The target is a cold-shock protein.

Target sequence (residues cited without a prefix): MATGKVKWFNPDKGYGFITGDDGKDYFVHHSEIQVQGFRSLSEGQTVEFDPERGDKGPKAVRVRITA

Starting antibody Fv (heavy chain H:, light chain L:, each numbered sequentially): VH: QVQLVQSGAEVKKPGSSVKVSCKASGGTFRNYLISWVRQAPGQGLEWMGWILPGYGLTNYAQKFQGRVIITADESSNTAYMELNSLKSEDTAVYYCAKDRNNYDPDIKPSDDNYLDIWGQGTMVTVSS VL: DIVLTQTPLSLPVSLGDQASISCRSSQSIVNVYGITQLHWYLQKPGQSPKLLIYKVSNRASGVPDRFSGSGSGTDFTLKISRVEAEDLGVYFCSQLSFGGIITFGAGTKLELK

A model of the two together, with the target as the first chain:
């Protein structure tokens, strides 16, 4: 379980980045956003997520908005 | 300036597959979002899907789900579109096109989401 | 999928005429940030499509001001105030919806009478 802030999110393409509290950028796909209704994020939102290291770099899964 | 250069024309038999290449020059290929769009002779444009090479993320038009495979090779700056189980109605010019926005974590994308740069097109003819 | 209906499919004109092309979407295409990703492309004979108008009314770089786009909701219009020979070709409206899904209108062929 990690925390961070949404760096940016492209709602039309359904992807973006979260800057973790560890200072790393994590790729986020809209399918990993755990909200009811429309799966989107806004710049500056505080989130919790599970960090994963994929072959293409860090990614965030099971993303939850906390603020 | 970014350019997209596609592979040459192909003639295929029904039931076979085709794999069209789209080589990017300029910029940082892994950050591009590449779409494939086809156009049958005398017909309109039909979006097939896109790929984000840096993460291998794809999305396909529902019509082509299960028949199209879009891939990318970062070492050669080349995207590929493979269409399987070809039929005569798949005869078309196939374009690759780059989205205006790049996938750079350090650069917030604009809300200008259109196909900015197009390849020259690849004619694929499916005939018996 | 969102369907874009273009009318007319063929638009014969004389040089100097005003031209008007309609694009109607099957549903609202406004995204969650209030942006309408409705674009117009021009495909000249033997060429790849090129962007003409983006986000309803914004002219792409190098596009003359005789081209204008307008519309809201589900009804969109491209106008050419005075048609020139270089304007002939096929005009496509397009939309981008959630997931980066793109659909195109069937196209409008602008041609000489």
């Amino acid at each position: 379980m990690a925390t961070g802030k949404v760096k940016w999110f492209n709602p039309d393409k359904g992807y973006g980045f979260i800057t973790g509290d560890d200072g790393k950028d994590y790729f986020v796909h809209h399918s990993e956003i755990q909200v009811q209704g429309f799966r989107s994020l806004s710049e500056g939102q505080t989130v919790e997520f599970d960090p994963e290291r994929g072959d293409k770099g860090p990614k965030a899964v099971r993303v939850r908005i906390t603020a | 300036q970014v350019q997209l250069v596609q592979s040459g024309a192909e003639v295929k038999k029904p039931g076979s597959s085709v794999k069209v290449s789209c080589k990017a020059s300029g910029g940082t290929f892994r950050n591009y979002l590449i779409s494939w769009v086809r156009q049958a002779p005398g017909q309109g444009l039909e979006w097939m899907g896109w790929i984000l090479p840096g993460y291998g993320l794809t999305n396909y038009a529902q019509k082509f789900q299960g028949r199209v495979i879009i891939t990318a090779d970062e070492s050669s700056n080349t995207a590929y579109m493979e269409l399987n189980s070809l039929k005569s109605e798949d005869t078309a010019v196939y374009y690759c096109a780059k989205d205006r926005n790049n996938y750079d974590p350090d650069i917030k994308p604009s809300d200008d989401n259109y196909l900015d740069i197009w390849g020259q097109g690849t004619m694929v003819t499916v005939s018996s | 999928d969102i369907v874009l209906t273009q009318t007319p499919l063929s638009l014969p004109v004389s040089l100097g005429d005003q031209a008007s092309i309609s694009c109607r979407s099957s549903q609202s295409i406004v995204n969650v940030y209030g942006i309408t990703q409705l674009h117009w492309y021009l495909q000249k004979p033997g060429q790849s499509p090129k962007l003409l108008i983006y986000k309803v009314s914004n002219r792409a770089s190098g596009v003359p001001d005789r081209f204008s786009g307008s519309g809201s909701g589900t009804d969109f219009t491209l106008k050419i105030s005075r048609v020139e020979a270089e304007d002939l070709g096929v005009y496509f409206c397009s939309q981008l919806s959630f997931g980066g899904i793109i659909t195109f209108g069937a196209g409008t062929k602008l041609e000489l009478k």

All structures and binding effects described here are computed predictions, not laboratory measurements.

## Round 1

H:L57K+H:N101L replaces H:Leu57 in CDR-H2, which packs against His29, and H:Asn101 in CDR-H3, which grazes Asn10. Predicted affinity decreases, so the starting sequence remains the working design. Both new residues keep those contacts, but H:Lys108 loses its packing on Trp8. A positive charge may suit His29 poorly, although the two mutations cannot be separated.

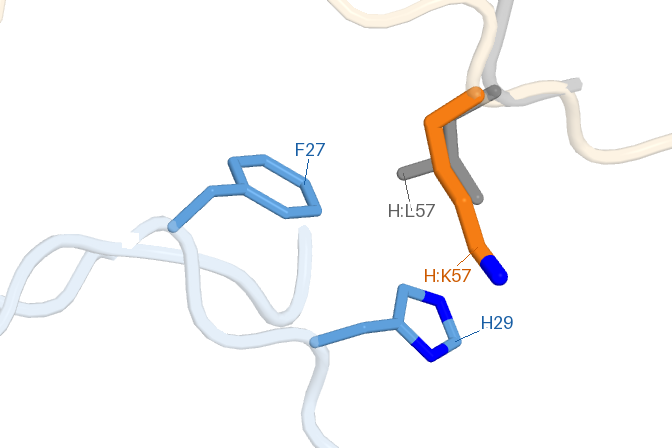
H:L57K near Phe27 and His29, with the old side chain gray, the new one orange and target residues blue. In every panel, a dashed line is a polar contact in that particular model; the discussion ignores those that don't recur across predictions.

## Round 2

H:K108D reverses the charge of a CDR-H3 lysine that lies against Trp8 and forms a salt bridge with Glu43. The result is a predicted loss, and the mutation is dropped. The model cannot place the aspartate reliably; repulsion from Glu43 is a plausible cause.

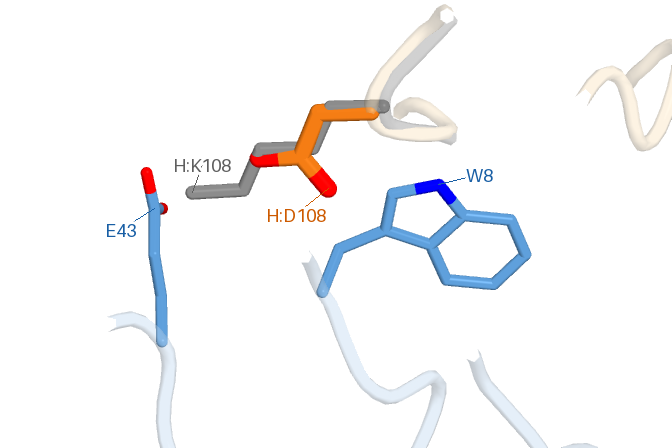
H:K108D with Trp8 and Glu43.

## Round 3

L:L96W+L:S97R enlarges two CDR-L3 residues: L:Leu96 rests against Asp12 and Lys13, while L:Ser97 only brushes Asp12. The predicted effect is negative, and neither is kept. The tryptophan retains the packing and adds a hydrogen bond to the Asp12 backbone, whereas the arginine forms no salt bridge. The contacts do not explain the decline.

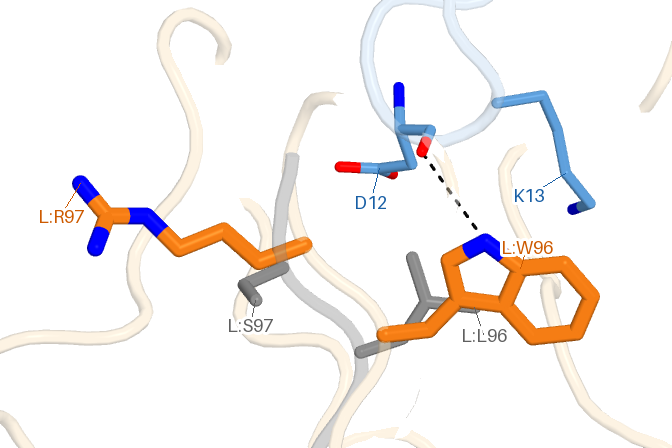
L:L96W+L:S97R with Asp12 and Lys13.

## Round 4

H:L52V+L:G100A shortens H:Leu52 in CDR-H2, which contacts Tyr15, and adds a methyl group to L:Gly100 in CDR-L3, whose backbone hydrogen-bonds to that of Asp12. Predicted affinity falls, leaving the working design unchanged. The alanine keeps that bond and reaches Lys13, but the valine has no stable target contact, and H:Leu33 also loses Tyr15. Poorer coverage of this ring may be responsible.

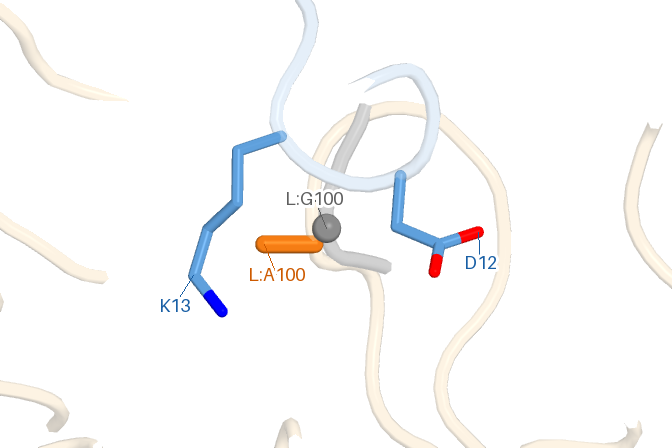
L:G100A with Asp12 and Lys13.

## Round 5

L:S97Q+L:G100N places amides in CDR-L3, at the serine that skims Asp12 and the glycine bonded to its backbone. This pair gives a predicted loss and is discarded. The glutamine remains peripheral, while the asparagine keeps the backbone bond and hydrogen-bonds to Lys13. However, L:Leu96 loses Lys13, L:Gln37 its packing on Asp12, and H:Leu33 its hold on Tyr15. A side chain at L:100 may disturb the fit around this target loop.

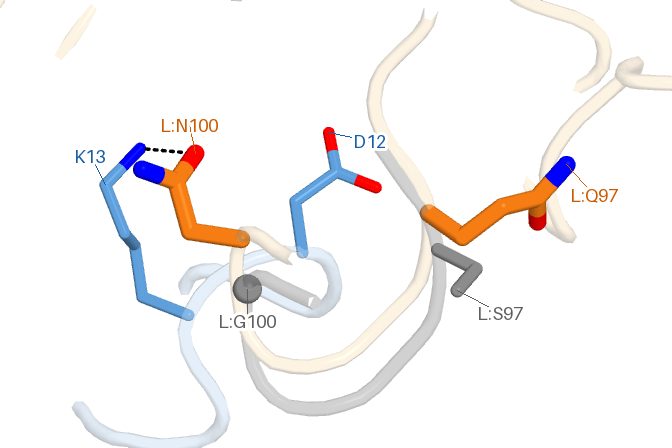
L:S97Q+L:G100N with Asp12 and Lys13.

## Round 6

H:L33E+H:Y55L changes H:Leu33 in CDR-H1, which packs against Lys13 and Tyr15, and H:Tyr55 in CDR-H2, which touches Phe17, Phe27 and Lys56. Predicted affinity increases, and the pair enters the working design. H:Glu33 forms a salt bridge with Lys13 and a hydrogen bond with Tyr15, while H:Leu55 retains only Phe27. Matching the lysine's charge and the tyrosine's hydroxyl probably helps, but neither mutation is tested alone.

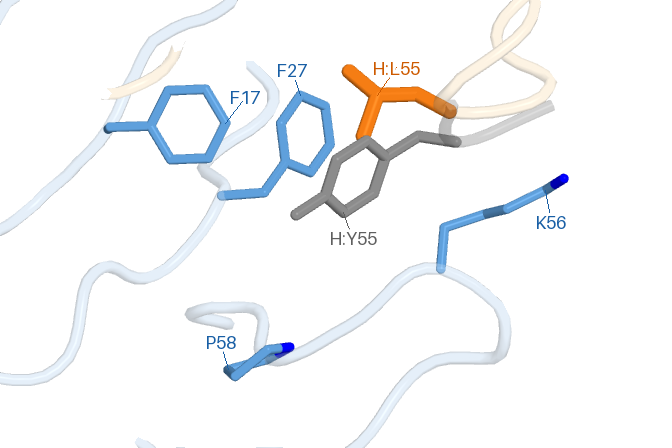
H:Y55L with Phe17, Phe27, Lys56 and Pro58.

## Round 7

H:N31F+H:L57F introduces phenylalanines at H:Asn31 in CDR-H1, which has no consistent target contact, and at H:Leu57, which lies against His29. The pair yields a predicted gain and is carried forward. H:Phe31 stays out of contact, but H:Phe57 spans Phe27 and His29. Nearby, H:Trp50 now meets Tyr15 and H:Leu52 meets Phe27. Broader packing on these rings may outweigh three hydrogen bonds lost elsewhere, though each mutation's share is unknown.

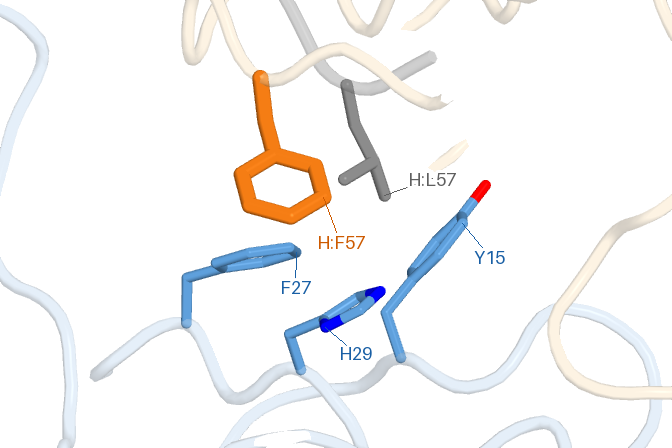
H:L57F with Tyr15, Phe27 and His29.

## Round 8

H:P109I+L:F98L replaces a CDR-H3 proline resting on Trp8 and a CDR-L3 phenylalanine that, in the current model, only grazes Asp12. The predicted effect is negative, so both original residues stay. The isoleucine contacts Trp8 and Asn10, while the leucine has no lasting target contact. Losing either the proline's rigidity or the phenylalanine's reach could account for the result.

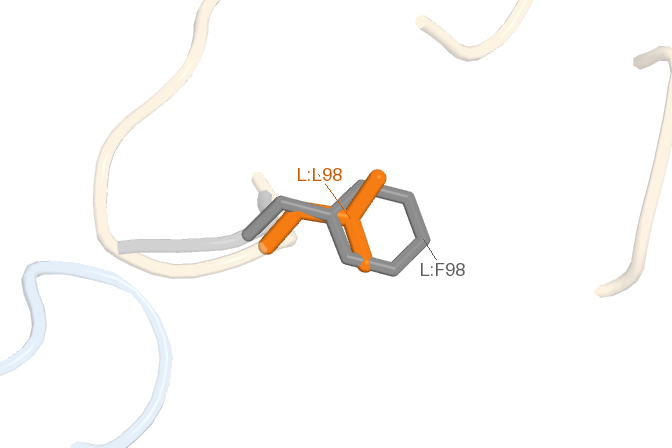
L:F98L, with no target residue near enough to be drawn.

## Round 9

H:P105N removes a CDR-H3 proline that packs against Phe17 and Asp25 and hydrogen-bonds through its backbone to Trp8. Predicted affinity decreases, and the proline is retained. The asparagine keeps the Trp8 and Phe17 contacts, adding a backbone hydrogen bond to Lys7 and another bond to Asp25. These may not repay the cost of a more flexible loop and a polar group beside Phe17.

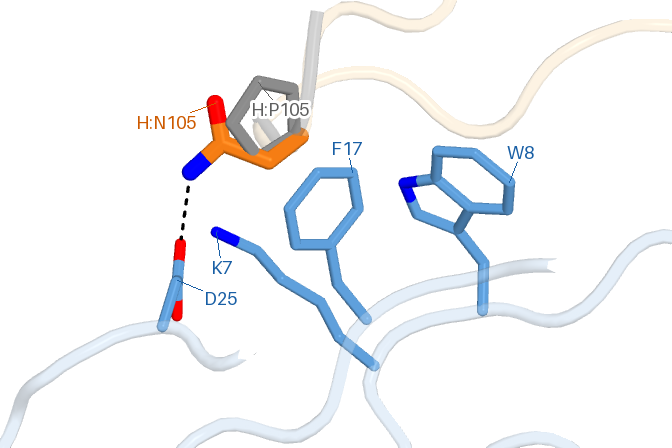
H:P105N with Lys7, Trp8, Phe17 and Asp25.

## Round 10

H:L52Y+H:I107W puts aromatic rings at H:Leu52, now against Tyr15 and Phe27, and at H:Ile107 in CDR-H3, which lightly touches Trp8. A predicted loss follows, and the pair is set aside. The tyrosine additionally reaches Phe17, the tryptophan remains marginal, and L:Leu96 loses Lys13. The larger residue at H:52 may crowd the interface despite its extra contact.

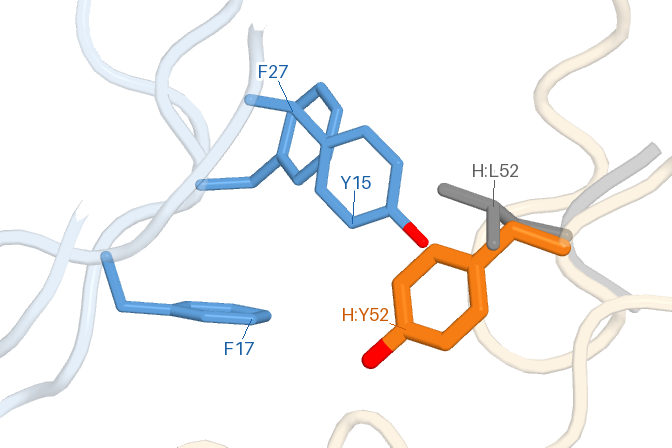
H:L52Y with Tyr15, Phe17 and Phe27.

## Round 11

H:K108P substitutes proline for the lysine that contacts Trp8 and pairs with Glu43. Predicted affinity is essentially unchanged, and the working design keeps lysine. Proline preserves the Trp8 packing without the salt bridge. That bridge therefore seems dispensable, suggesting that the aspartate in round 2 does more harm than simply removing it.

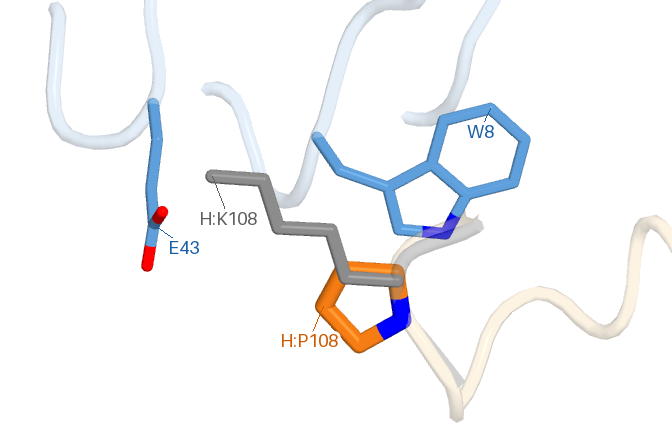
H:K108P with Trp8 and Glu43.

## Round 12

H:L52Y+H:I107L again changes the leucine on Tyr15 and Phe27, this time with a conservative swap of the isoleucine near Trp8. The predicted effect is negative, and neither mutation is adopted. The tyrosine again adds Phe17, and H:Leu107 scarcely meets Trp8. The shared tyrosine is the likelier cause in both rounds, although it is not isolated.

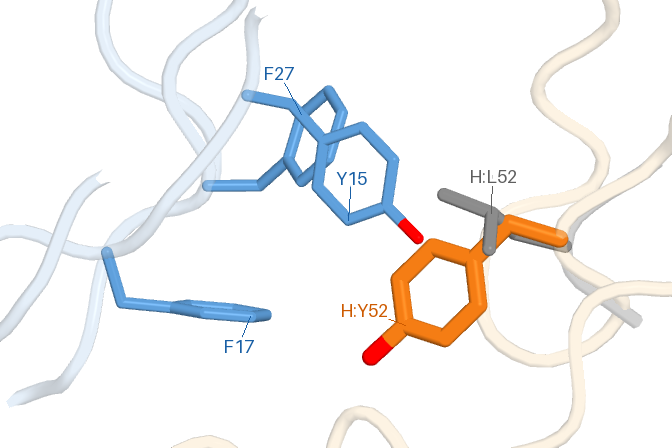
H:L52Y with Tyr15, Phe17 and Phe27.

## Round 13

L:G99D adds an acidic side chain to a CDR-L3 glycine that currently makes only glancing contact with Asp12, Lys13, Gly14 and His30. The predicted effect is neutral, so glycine stays. The aspartate packs against His30 but forms no salt bridge with Lys13, and apparently offers little net benefit.

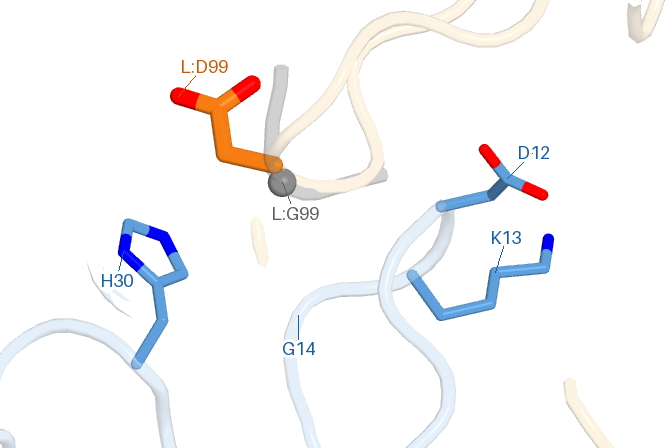
L:G99D with Asp12, Lys13, Gly14 and His30.

## Round 14

H:Y103I replaces a CDR-H3 tyrosine whose packing in the working design is limited to Tyr15. This single mutation produces a predicted gain and is kept. The isoleucine contacts both Tyr15 and Phe17, and H:Asn113 regains a hydrogen bond to Asp12. A compact, branched hydrophobic side chain probably fits against the two rings better than a bulkier tyrosine.

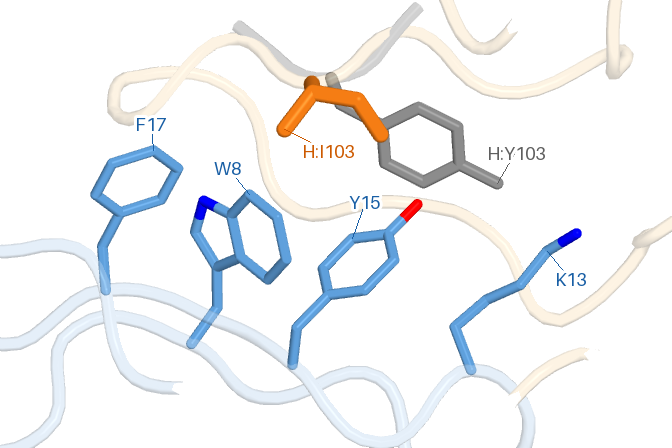
H:Y103I with Trp8, Lys13, Tyr15 and Phe17.

## Round 15

H:L52W installs tryptophan in place of the leucine that bridges Tyr15 and Phe27. Predicted affinity drops, and leucine remains. The tryptophan contacts Phe17 and Phe27 but leaves Tyr15, and the framework residue H:Glu74 loses its salt bridge with Lys56. Together with the valine and tyrosine variants, this suggests a site best filled by a medium-sized side chain.

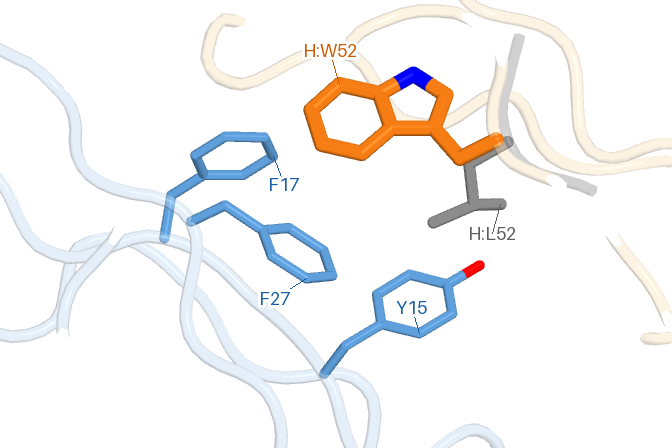
H:L52W with Tyr15, Phe17 and Phe27.

## Round 16

H:D104M+H:D106L removes two CDR-H3 charges. H:Asp104 hydrogen-bonds through its backbone to Trp8, and H:Asp106 forms a salt bridge with Lys7 while lying near the like-charged Asp25. The outcome is a predicted loss, and the pair is rejected. The methionine keeps the backbone bond, but the leucine only brushes Lys7 and Asp25, and H:Ile103 loses Phe17. Giving up the salt bridge may cost more than relieving the repulsion returns.

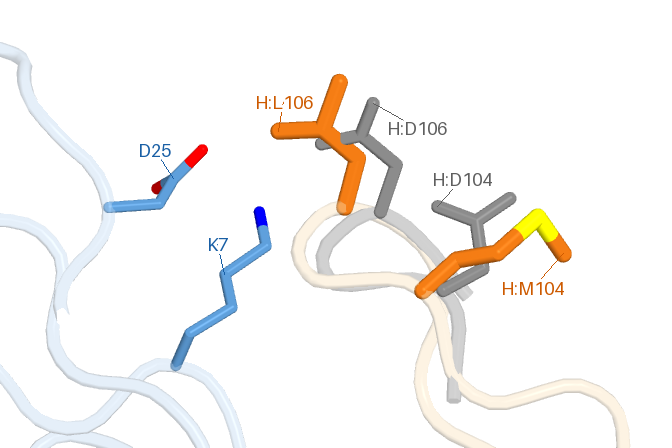
H:D104M+H:D106L with Lys7 and Asp25.

## Final design

The best design is that of round 14, carrying H:N31F+H:L33E+H:Y55L+H:L57F+H:Y103I. Its predicted affinity is far higher than at the start, and its interface is modelled with confidence.

Final sequence: VH: QVQLVQSGAEVKKPGSSVKVSCKASGGTFRFYEISWVRQAPGQGLEWMGWILPGLGFTNYAQKFQGRVIITADESSNTAYMELNSLKSEDTAVYYCAKDRNNIDPDIKPSDDNYLDIWGQGTMVTVSS VL: DIVLTQTPLSLPVSLGDQASISCRSSQSIVNVYGITQLHWYLQKPGQSPKLLIYKVSNRASGVPDRFSGSGSGTDFTLKISRVEAEDLGVYFCSQLSFGGIITFGAGTKLELK

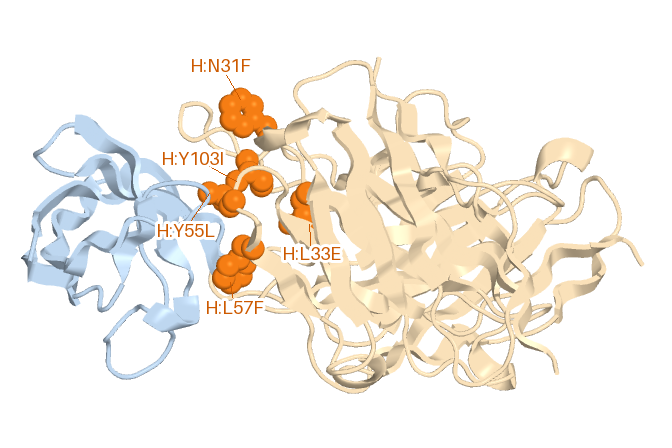
The final complex, with the target pale blue, the binder pale orange and side chains that differ from the start as orange spheres.

## Target preferences

The predictions favor closely fitted hydrophobic side chains over the target's Tyr15, Phe17, Phe27 and His29: leucine at H:52 and H:55, phenylalanine at H:57 and isoleucine at H:103. Of the adopted mutations, only the last has a predicted gain demonstrated on its own. Prolines at H:105 and H:109 extend the packing across Phe17 and Trp8.

Around these rings, the models favor acidic partners for the target's lysines: H:Glu33 and H:Asp99 for Lys13, H:Asp106 for Lys7 and H:Glu74 for Lys56. Asp12 takes hydrogen bonds from H:Asn113, L:Asn31, L:Gln37 and the backbones of L:Gly99 and L:Gly100, with L:Leu96 and L:Phe98 packing along the same loop.

The predictions argue against an acid at H:108 near Glu43, smaller or bulkier residues at H:52, and asparagine at H:105. Less certainly, because the evidence comes from paired mutations, they disfavor lysine at H:57, removal of the H:106 charge, and enlargement of L:96, L:97 or L:100. Additional contacts often accompany a predicted loss, so fit and charge matching appear to matter more than contact number.